Binder design against a DUF551 domain-containing protein

The starting design was an 81-residue minibinder that laid two helices against a helical face of a DUF551 domain-containing protein from Eubacteriales.

Target sequence: MFGLVRKKALIRYMKEIKDENRASNIYAKYPPKDNKQEKLNCYSQGYEDGTDNFYNVMVDIIRKHMNDGWIPVEERLPEVPDDMEDEYCPEFNVTIKGASRATTLKYSPDGAWFDDSGQVYVVIAWRPLPDLYKKIQEENK

Starting sequence: NEEKEEKEELLEEILLGYKRALKNGRKNLKIALKIFKELDEDKGIIEKIKKEFVSKMEKYKEAIDEKLEALKEKRKKRKKQ

In silico complex, binder last:
């Protein structure tokens, strides 16, 4: 319980810093008058994109070490190409609402979590599947 | 052509902005983790988060710098004509 509270506080603090960094971007987007303003707008776009990306990377790392990597569905959903066929949809480790254990489901671009039979489930959290186990050869120092 | 050169200049600006964000993100993480390290009962977890984030940020920096250097070399070749 105390670890969960500190994790949420850390993530909330990092979000506030991200929002402040975006708001303090001195290269505000103005209508392009000339090449100089167009370059400043591009710089500003890169800054905003990077700020968002590095916040997400950091949150993912925090969750990995403090919450076994679980991502609540209300915070973020997987990205799937719009034209992905059901058979090729990516799979994730999921917590189904009310279930006693985690399982694996596919996620569609339409927002459905489903199994191989096509049954749809209510999922409350997800995470990437771990890498497959690899047998370790004898140790050589 | 001239249109391709202009797009590359704009891409360079996007990458420079992205790199600035990377520098700020690393700085902000160090500050946040220092604060939360004093509150954390398991200091090993905070250090692991810091090391993993710094490692990933270095990889982003290397990739960005490589692209920026490639764009600078293309610009130099055009000006020597």
């Amino acid at each position: 319980m105390f670890g969960l509270v500190r994790k949420k506080a850390l993530i909330r603090y990092m979000k506030e810093i991200k929002d402040e960094n975006r708001a303090s971007n001195i290269y505000a987007k103005y209508p392009p008058k000339d090449n100089k303003q167009e370059k400043l707008n591009c710089y500003s776009q890169g800054y905003e994109d990077g700020t968002d990306n590095f916040y997400n990377v950091m949150v993912d790392i925090i969750r990995k070490h403090m919450n076994d990597g679980w991502i609540p569905v209300e915070e973020r959903l997987p990205e799937v190409p719009d034209d992905m066929e059901d058979e090729y949809c990516p799979e994730f480790n999921v917590t189904i609402k009310g279930a006693s254990r985690a399982t694996t489901l596919k996620y569609s671009p339409d927002g459905a979590w489903f199994d191989d039979s096509g049954q749809v489930y209510v999922v409350i959290a997800w995470r990437p599947l771990p890498d497959l186990y690899k047998k370790i050869q004898e140790e050589n120092k | 052509n001239e249109e391709k050169e202009e797009k590359e200049e704009l891409l360079e600006e996007i990458l420079l902005g992205y790199k600035r964000a990377l520098k700020n993100g690393r700085k902000n993480l160090k500050i946040a983790l220092k604060i939360f390290k004093e509150l954390d009962e398991d200091k090993g977890i905070i250090e692991k988060i810091k090391k993993e984030f710094v490692s990933k940020m270095e990889k982003y920096k290397e990739a960005i710098d490589e692209k920026l250097e490639a764009l600078k070399e293309k610009r130099k070749k055009r000006k020597k004509q």

The binder's first helix ran along target residues 38 to 54 and reached those near Tyr13, while its second covered target residues 53 to 66. All structures and binding effects here were computed, and only experiments could confirm them.

In round 1, grafting L10K, E13M and I14T onto the starting design left its predicted grip about the same. Binder Lys10 gained a salt bridge to target Glu38 but lost touch with Lys39, and binder Thr14 hydrogen-bonded to target Cys42's backbone. The start remained the working design.

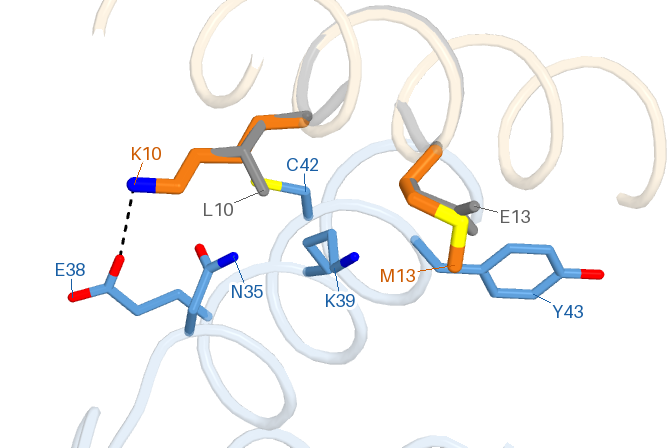
L10K and E13M near target Glu38, Lys39 and Tyr43, with old side chains gray, new ones orange and target residues blue. Here and below, any dashes link polar atoms that lie close in one sampled model; the discussion ignores those that don't recur across predictions.

In round 2, L10R, L33Y and K48I appeared to have little effect on predicted binding. Binder position 33 lost its hold on target Leu10, and a salt bridge to target Lys39 gave way to one with Arg6, perhaps an even trade. Nothing was kept.

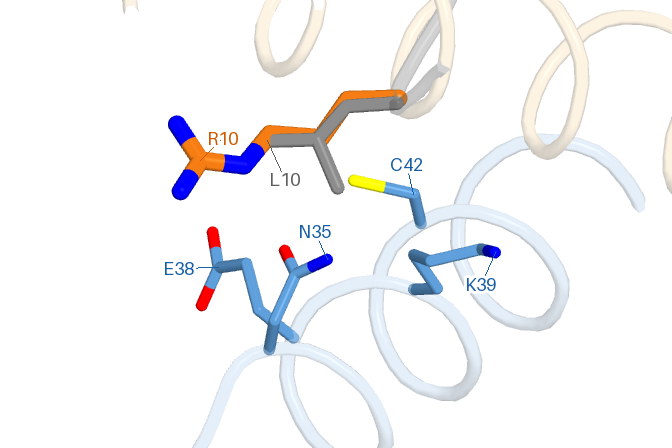
L10R beside target Glu38, Lys39 and Cys42.

Round 3's A32D and E52W variant was predicted to bind far more weakly and could not be placed reliably. A charge against target Tyr13 may have been costly, as may replacing the acid that paired with target Lys64. Both replacements were dropped.

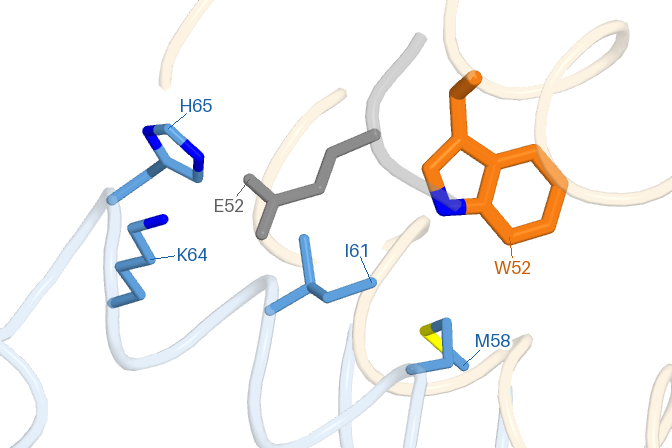
E52W overlaid on the earlier pose, near target Ile61, Lys64 and His65.

In round 4, L10F and G25A probably improved binding, according to the modelling. Binder Phe10 met target Glu38, Lys39 and Cys42 as leucine had, but with a broader surface. Binder Ala25 added a methyl group against target Phe54, and alanine also favors helices more than glycine does. Either could have helped, and both entered the working design.

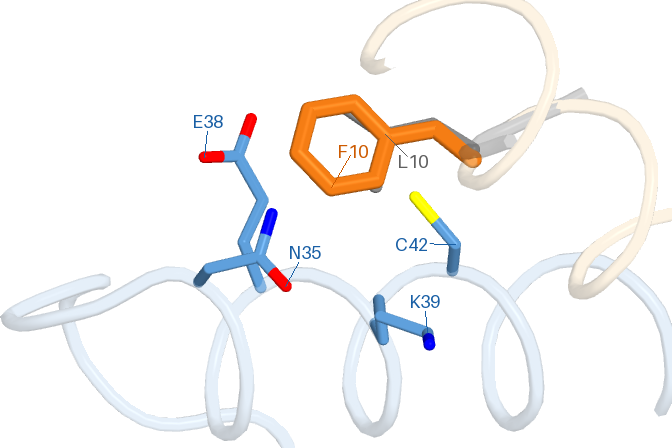
L10F beside target Glu38, Lys39 and Cys42.

With I14L, E52Q and F53Y in round 5, the binder was expected to bind much as before. Binder Tyr53 hydrogen-bonded to target Phe54's backbone and binder Leu14 reached target Gly46, but the salt bridge to target Lys64 disappeared. These effects may have cancelled, and none was adopted.

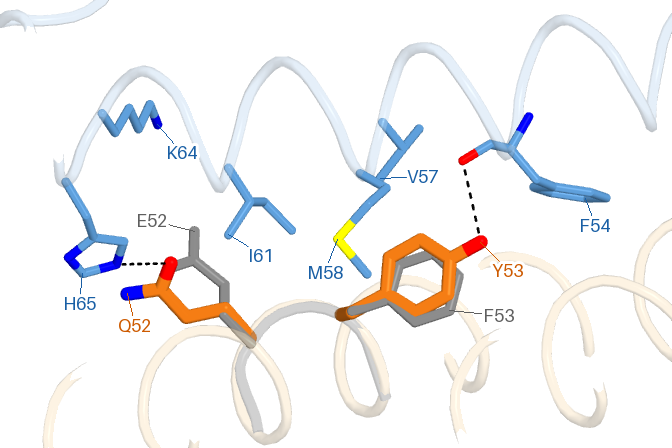
F53Y and E52Q near target Phe54, Ile61, Lys64 and His65.

In round 6, introducing E13I, Y18A and R20S loosened the predicted grip. Binder Tyr18 had covered target Gly46, Asp49, Gly50 and Phe54 and hydrogen-bonded to Asn53, whereas alanine made only a backbone hydrogen bond to Gly46. Losing the ring seemed the likeliest cause, since binder positions 13 and 20 kept their partners. The set was discarded.

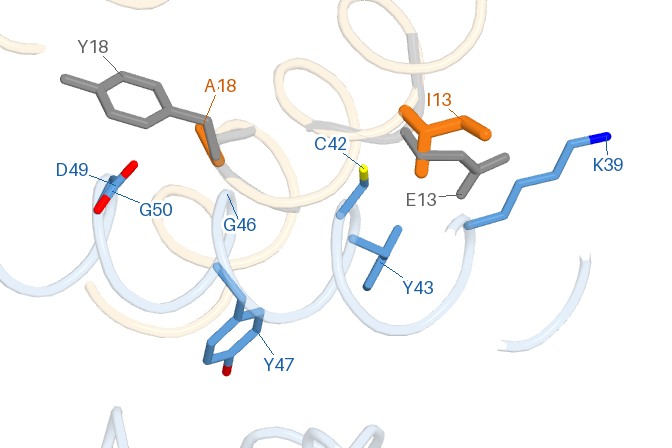
Y18A and E13I near target Tyr43, Gly46 and Gly50.

In round 7, Y18F, L29F and E52D appeared to improve modelled binding. Binder Phe18 gave up the hydrogen bond to target Asn53 but still covered the same patch. Binder Phe29 kept leucine's contacts with target Met14, Ile17 and Met58 and added Tyr55, plausibly filling that hydrophobic site better. Binder Asp52 preserved the bonds to target Lys64 and His65. All three joined the working design, their separate contributions unknown.

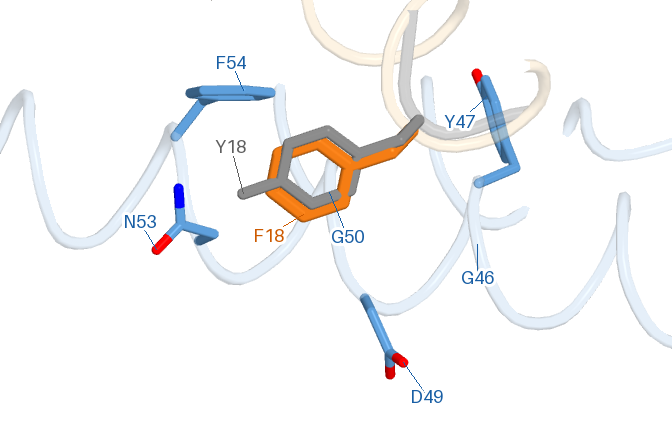
Y18F beside target Gly46, Gly50, Asn53 and Phe54.

Round 8's E6L, F36M and K48G variant was predicted to bind about as well as the working design. Binder Leu6 gained contact with target Asn35, while binder Met36 exchanged target Ala9 and Tyr13 for Met66. Binder Phe29 also lost several partners, with surprisingly little net effect. The working design stood.

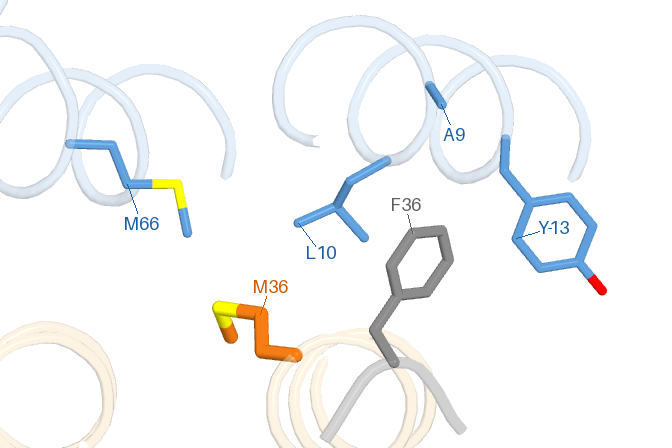
F36M among target Ala9, Leu10, Tyr13 and Met66.

In round 9, E13M, I35Y and K77E probably made no real difference to computed binding and were not kept. Binder Met13 touched target Lys39, Cys42 and Tyr43 just as glutamate had, suggesting that its charge was dispensable. The other two positions had little or no target contact.

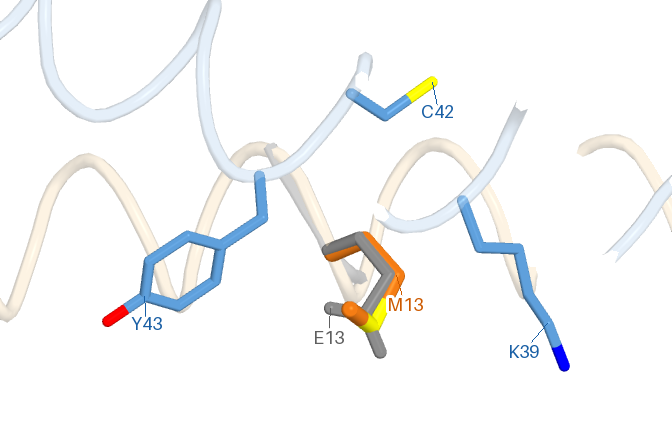
E13M beside target Lys39, Cys42 and Tyr43.

With G17S, F29H and F36K in round 10, the binder was expected to bind far less avidly, and no dependable complex emerged. Two rings that had rested on largely hydrophobic target surface became polar residues, and a side chain appeared where binder Gly17 had skimmed target Tyr43, Gly46 and Tyr47. Any of these could have been responsible, and all were dropped.

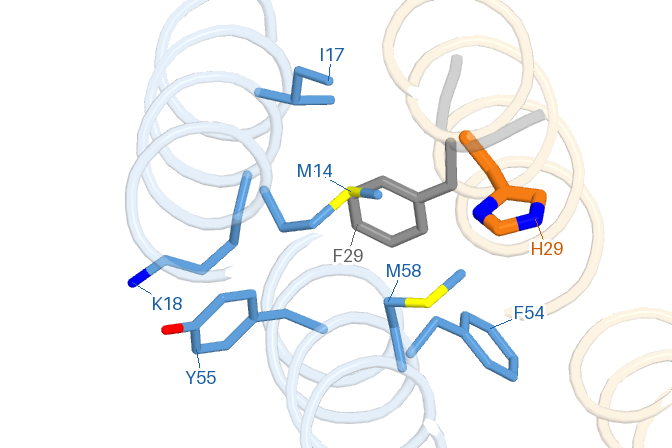
F29H overlaid on the earlier pose, near target Met14, Ile17, Tyr55 and Met58.

In round 11, adding E6L and E13M left the predicted grip essentially unchanged. Binder Leu6 again met target Asn35 and binder Met13 kept glutamate's neighbors, so extra hydrophobicity at this end seemed to offer little. Neither was retained.

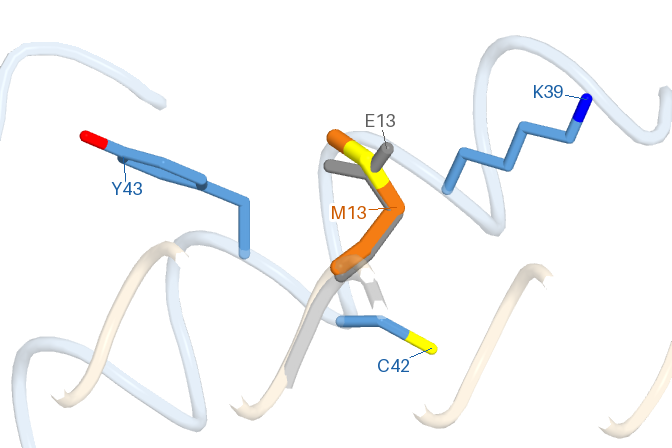
E13M with target Lys39, Cys42 and Tyr43.

In round 12, L16K and L22F appeared to impair predicted binding and were set aside. Binder Lys16 still lay against target Tyr43. Binder Phe22 spread from target Phe54 onto Gly50 and Asn53, but binder Phe18 and Ala21 lost Phe54, suggesting that the larger ring crowded out its neighbors.

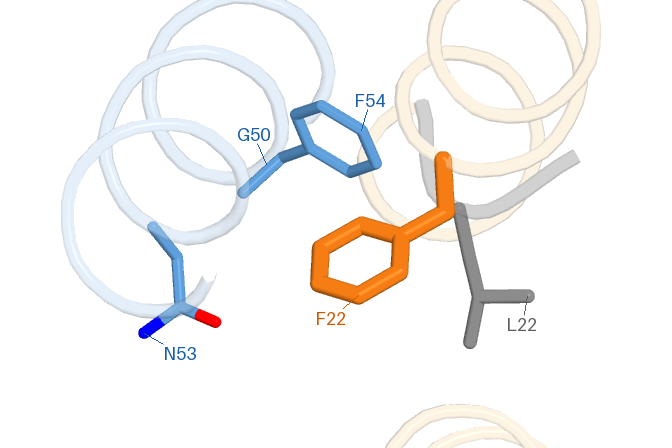
L22F beside target Gly50, Asn53 and Phe54.

Round 13's F10D, F18W and A25V variant was a weaker predicted binder and was not adopted. Binder Asp10 put a negative charge near target Glu38, a plausible source of repulsion. Binder Trp18 covered the usual patch. Binder Val25 reached target Met58, but binder Phe29 lost target Ile17 and Tyr55, so crowding was another possibility.

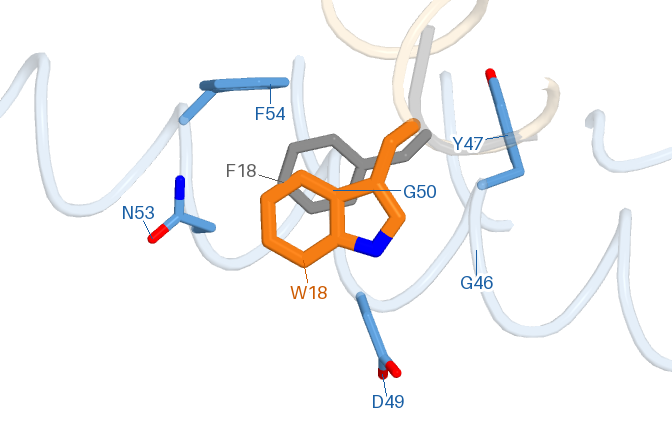
F18W beside target Gly46, Gly50, Asn53 and Phe54.

In round 14, L22F and I45Q probably impaired binding, by the computed estimate. Binder Gln45 traded hydrophobic contact with target Met66 for a hydrogen bond to His65's backbone. Binder Phe18 and Ala21 again lost target Phe54, strengthening the suspicion that phenylalanine was too bulky at binder position 22. Both were dropped.

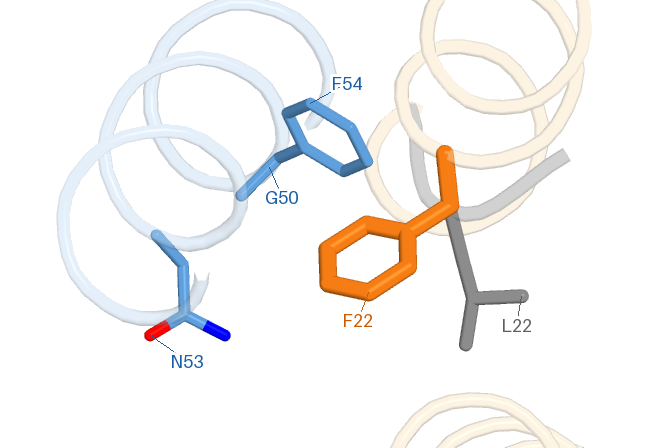
L22F with target Gly50, Asn53 and Phe54.

With G17F, R20S and I46V in round 15, the binder was expected to bind far less avidly, and its position on the target became uncertain. R20S had not prevented docking in round 6, and I46V was a small change at a marginal contact. That pointed to a ring at binder position 17 colliding with the target helix. None was kept.

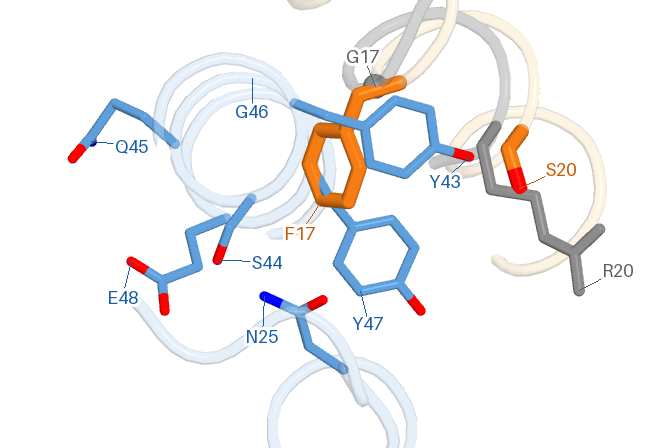
G17F and R20S overlaid on the earlier pose, near target Tyr43, Gly46 and Tyr47.

In round 16, grafting G17D and K48T onto the working design greatly loosened its predicted grip, again leaving no trustworthy arrangement. Binder position 48 had only grazed target His65 and had tolerated isoleucine and glycine. Lack of room at binder position 17 was therefore the likelier explanation, and the pair was discarded.

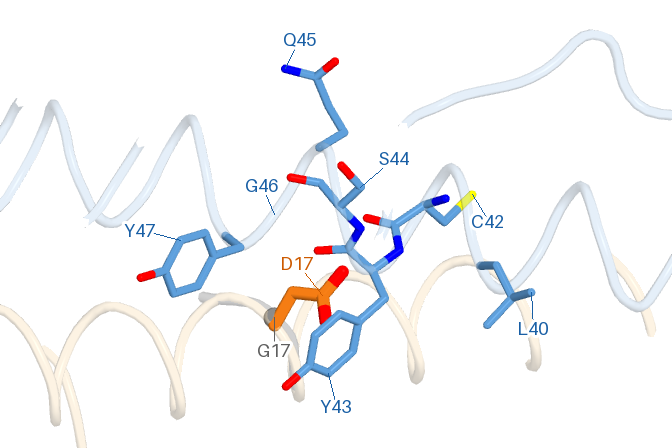
G17D overlaid on the earlier pose, near target Tyr43, Gly46 and Tyr47.

In round 17, E13R, F18W and N24E appeared to have little effect on predicted binding and were not kept. Binder Arg13 sat near the like charge of target Lys39, and binder position 24 lost its hydrogen bond to target Tyr47, without evident net cost. Binder Trp18 again covered its patch, suggesting that round 13's decline came from the other replacements.

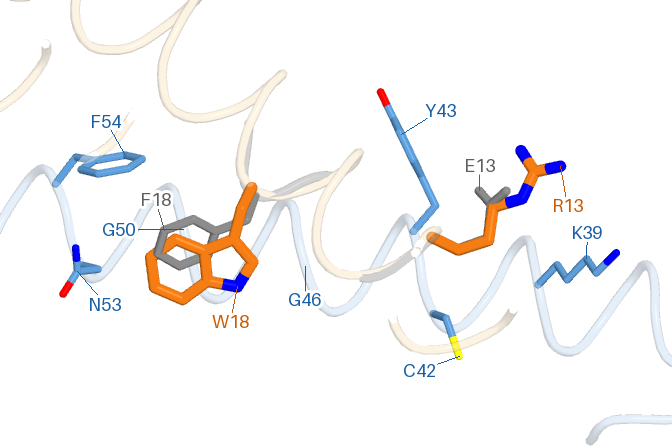
F18W and E13R near target Lys39, Tyr43, Gly50 and Phe54.

The best design was the one from round 7, carrying L10F, Y18F, G25A, L29F and E52D. It was predicted to bind far better than the start, with a confidently modelled interface.

Final sequence: NEEKEEKEEFLEEILLGFKRALKNARKNFKIALKIFKELDEDKGIIEKIKKDFVSKMEKYKEAIDEKLEALKEKRKKRKKQ

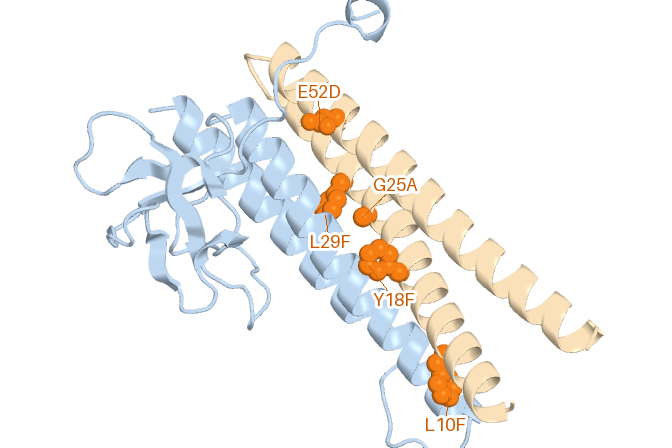
The final complex, with the target pale blue, the binder pale orange and side chains that differ from the start as orange spheres.

The predictions favor a close, largely hydrophobic fit to this target, though every preference was inferred from grouped replacements. They favor phenylalanine at binder position 10 over target Glu38, Lys39 and Cys42, an aromatic ring at 18 over target Gly50 and Phe54, and phenylalanine at 29 among target Met14, Ile17, Tyr55 and Met58. Between these, the fit appears to need glycine at binder position 17, alanine at 21 and 25, and leucine at 22.

Further along, the models support small Ala32 and hydrophobic Phe36 on the binder near target Tyr13, and binder Ile45, Ile49 and Phe53 over the target's Met58 to Met66 stretch. An acid at binder position 52 suits target Lys64 and His65, though glutamine was tolerated, and binder positions 6, 13 and 48 seem permissive. The changes to avoid in the binder are any side chain at 17, extra bulk at 22, an acid at 10 or 32, polar residues at 29 and 36, loss of the ring at 18, and possibly tryptophan at 52.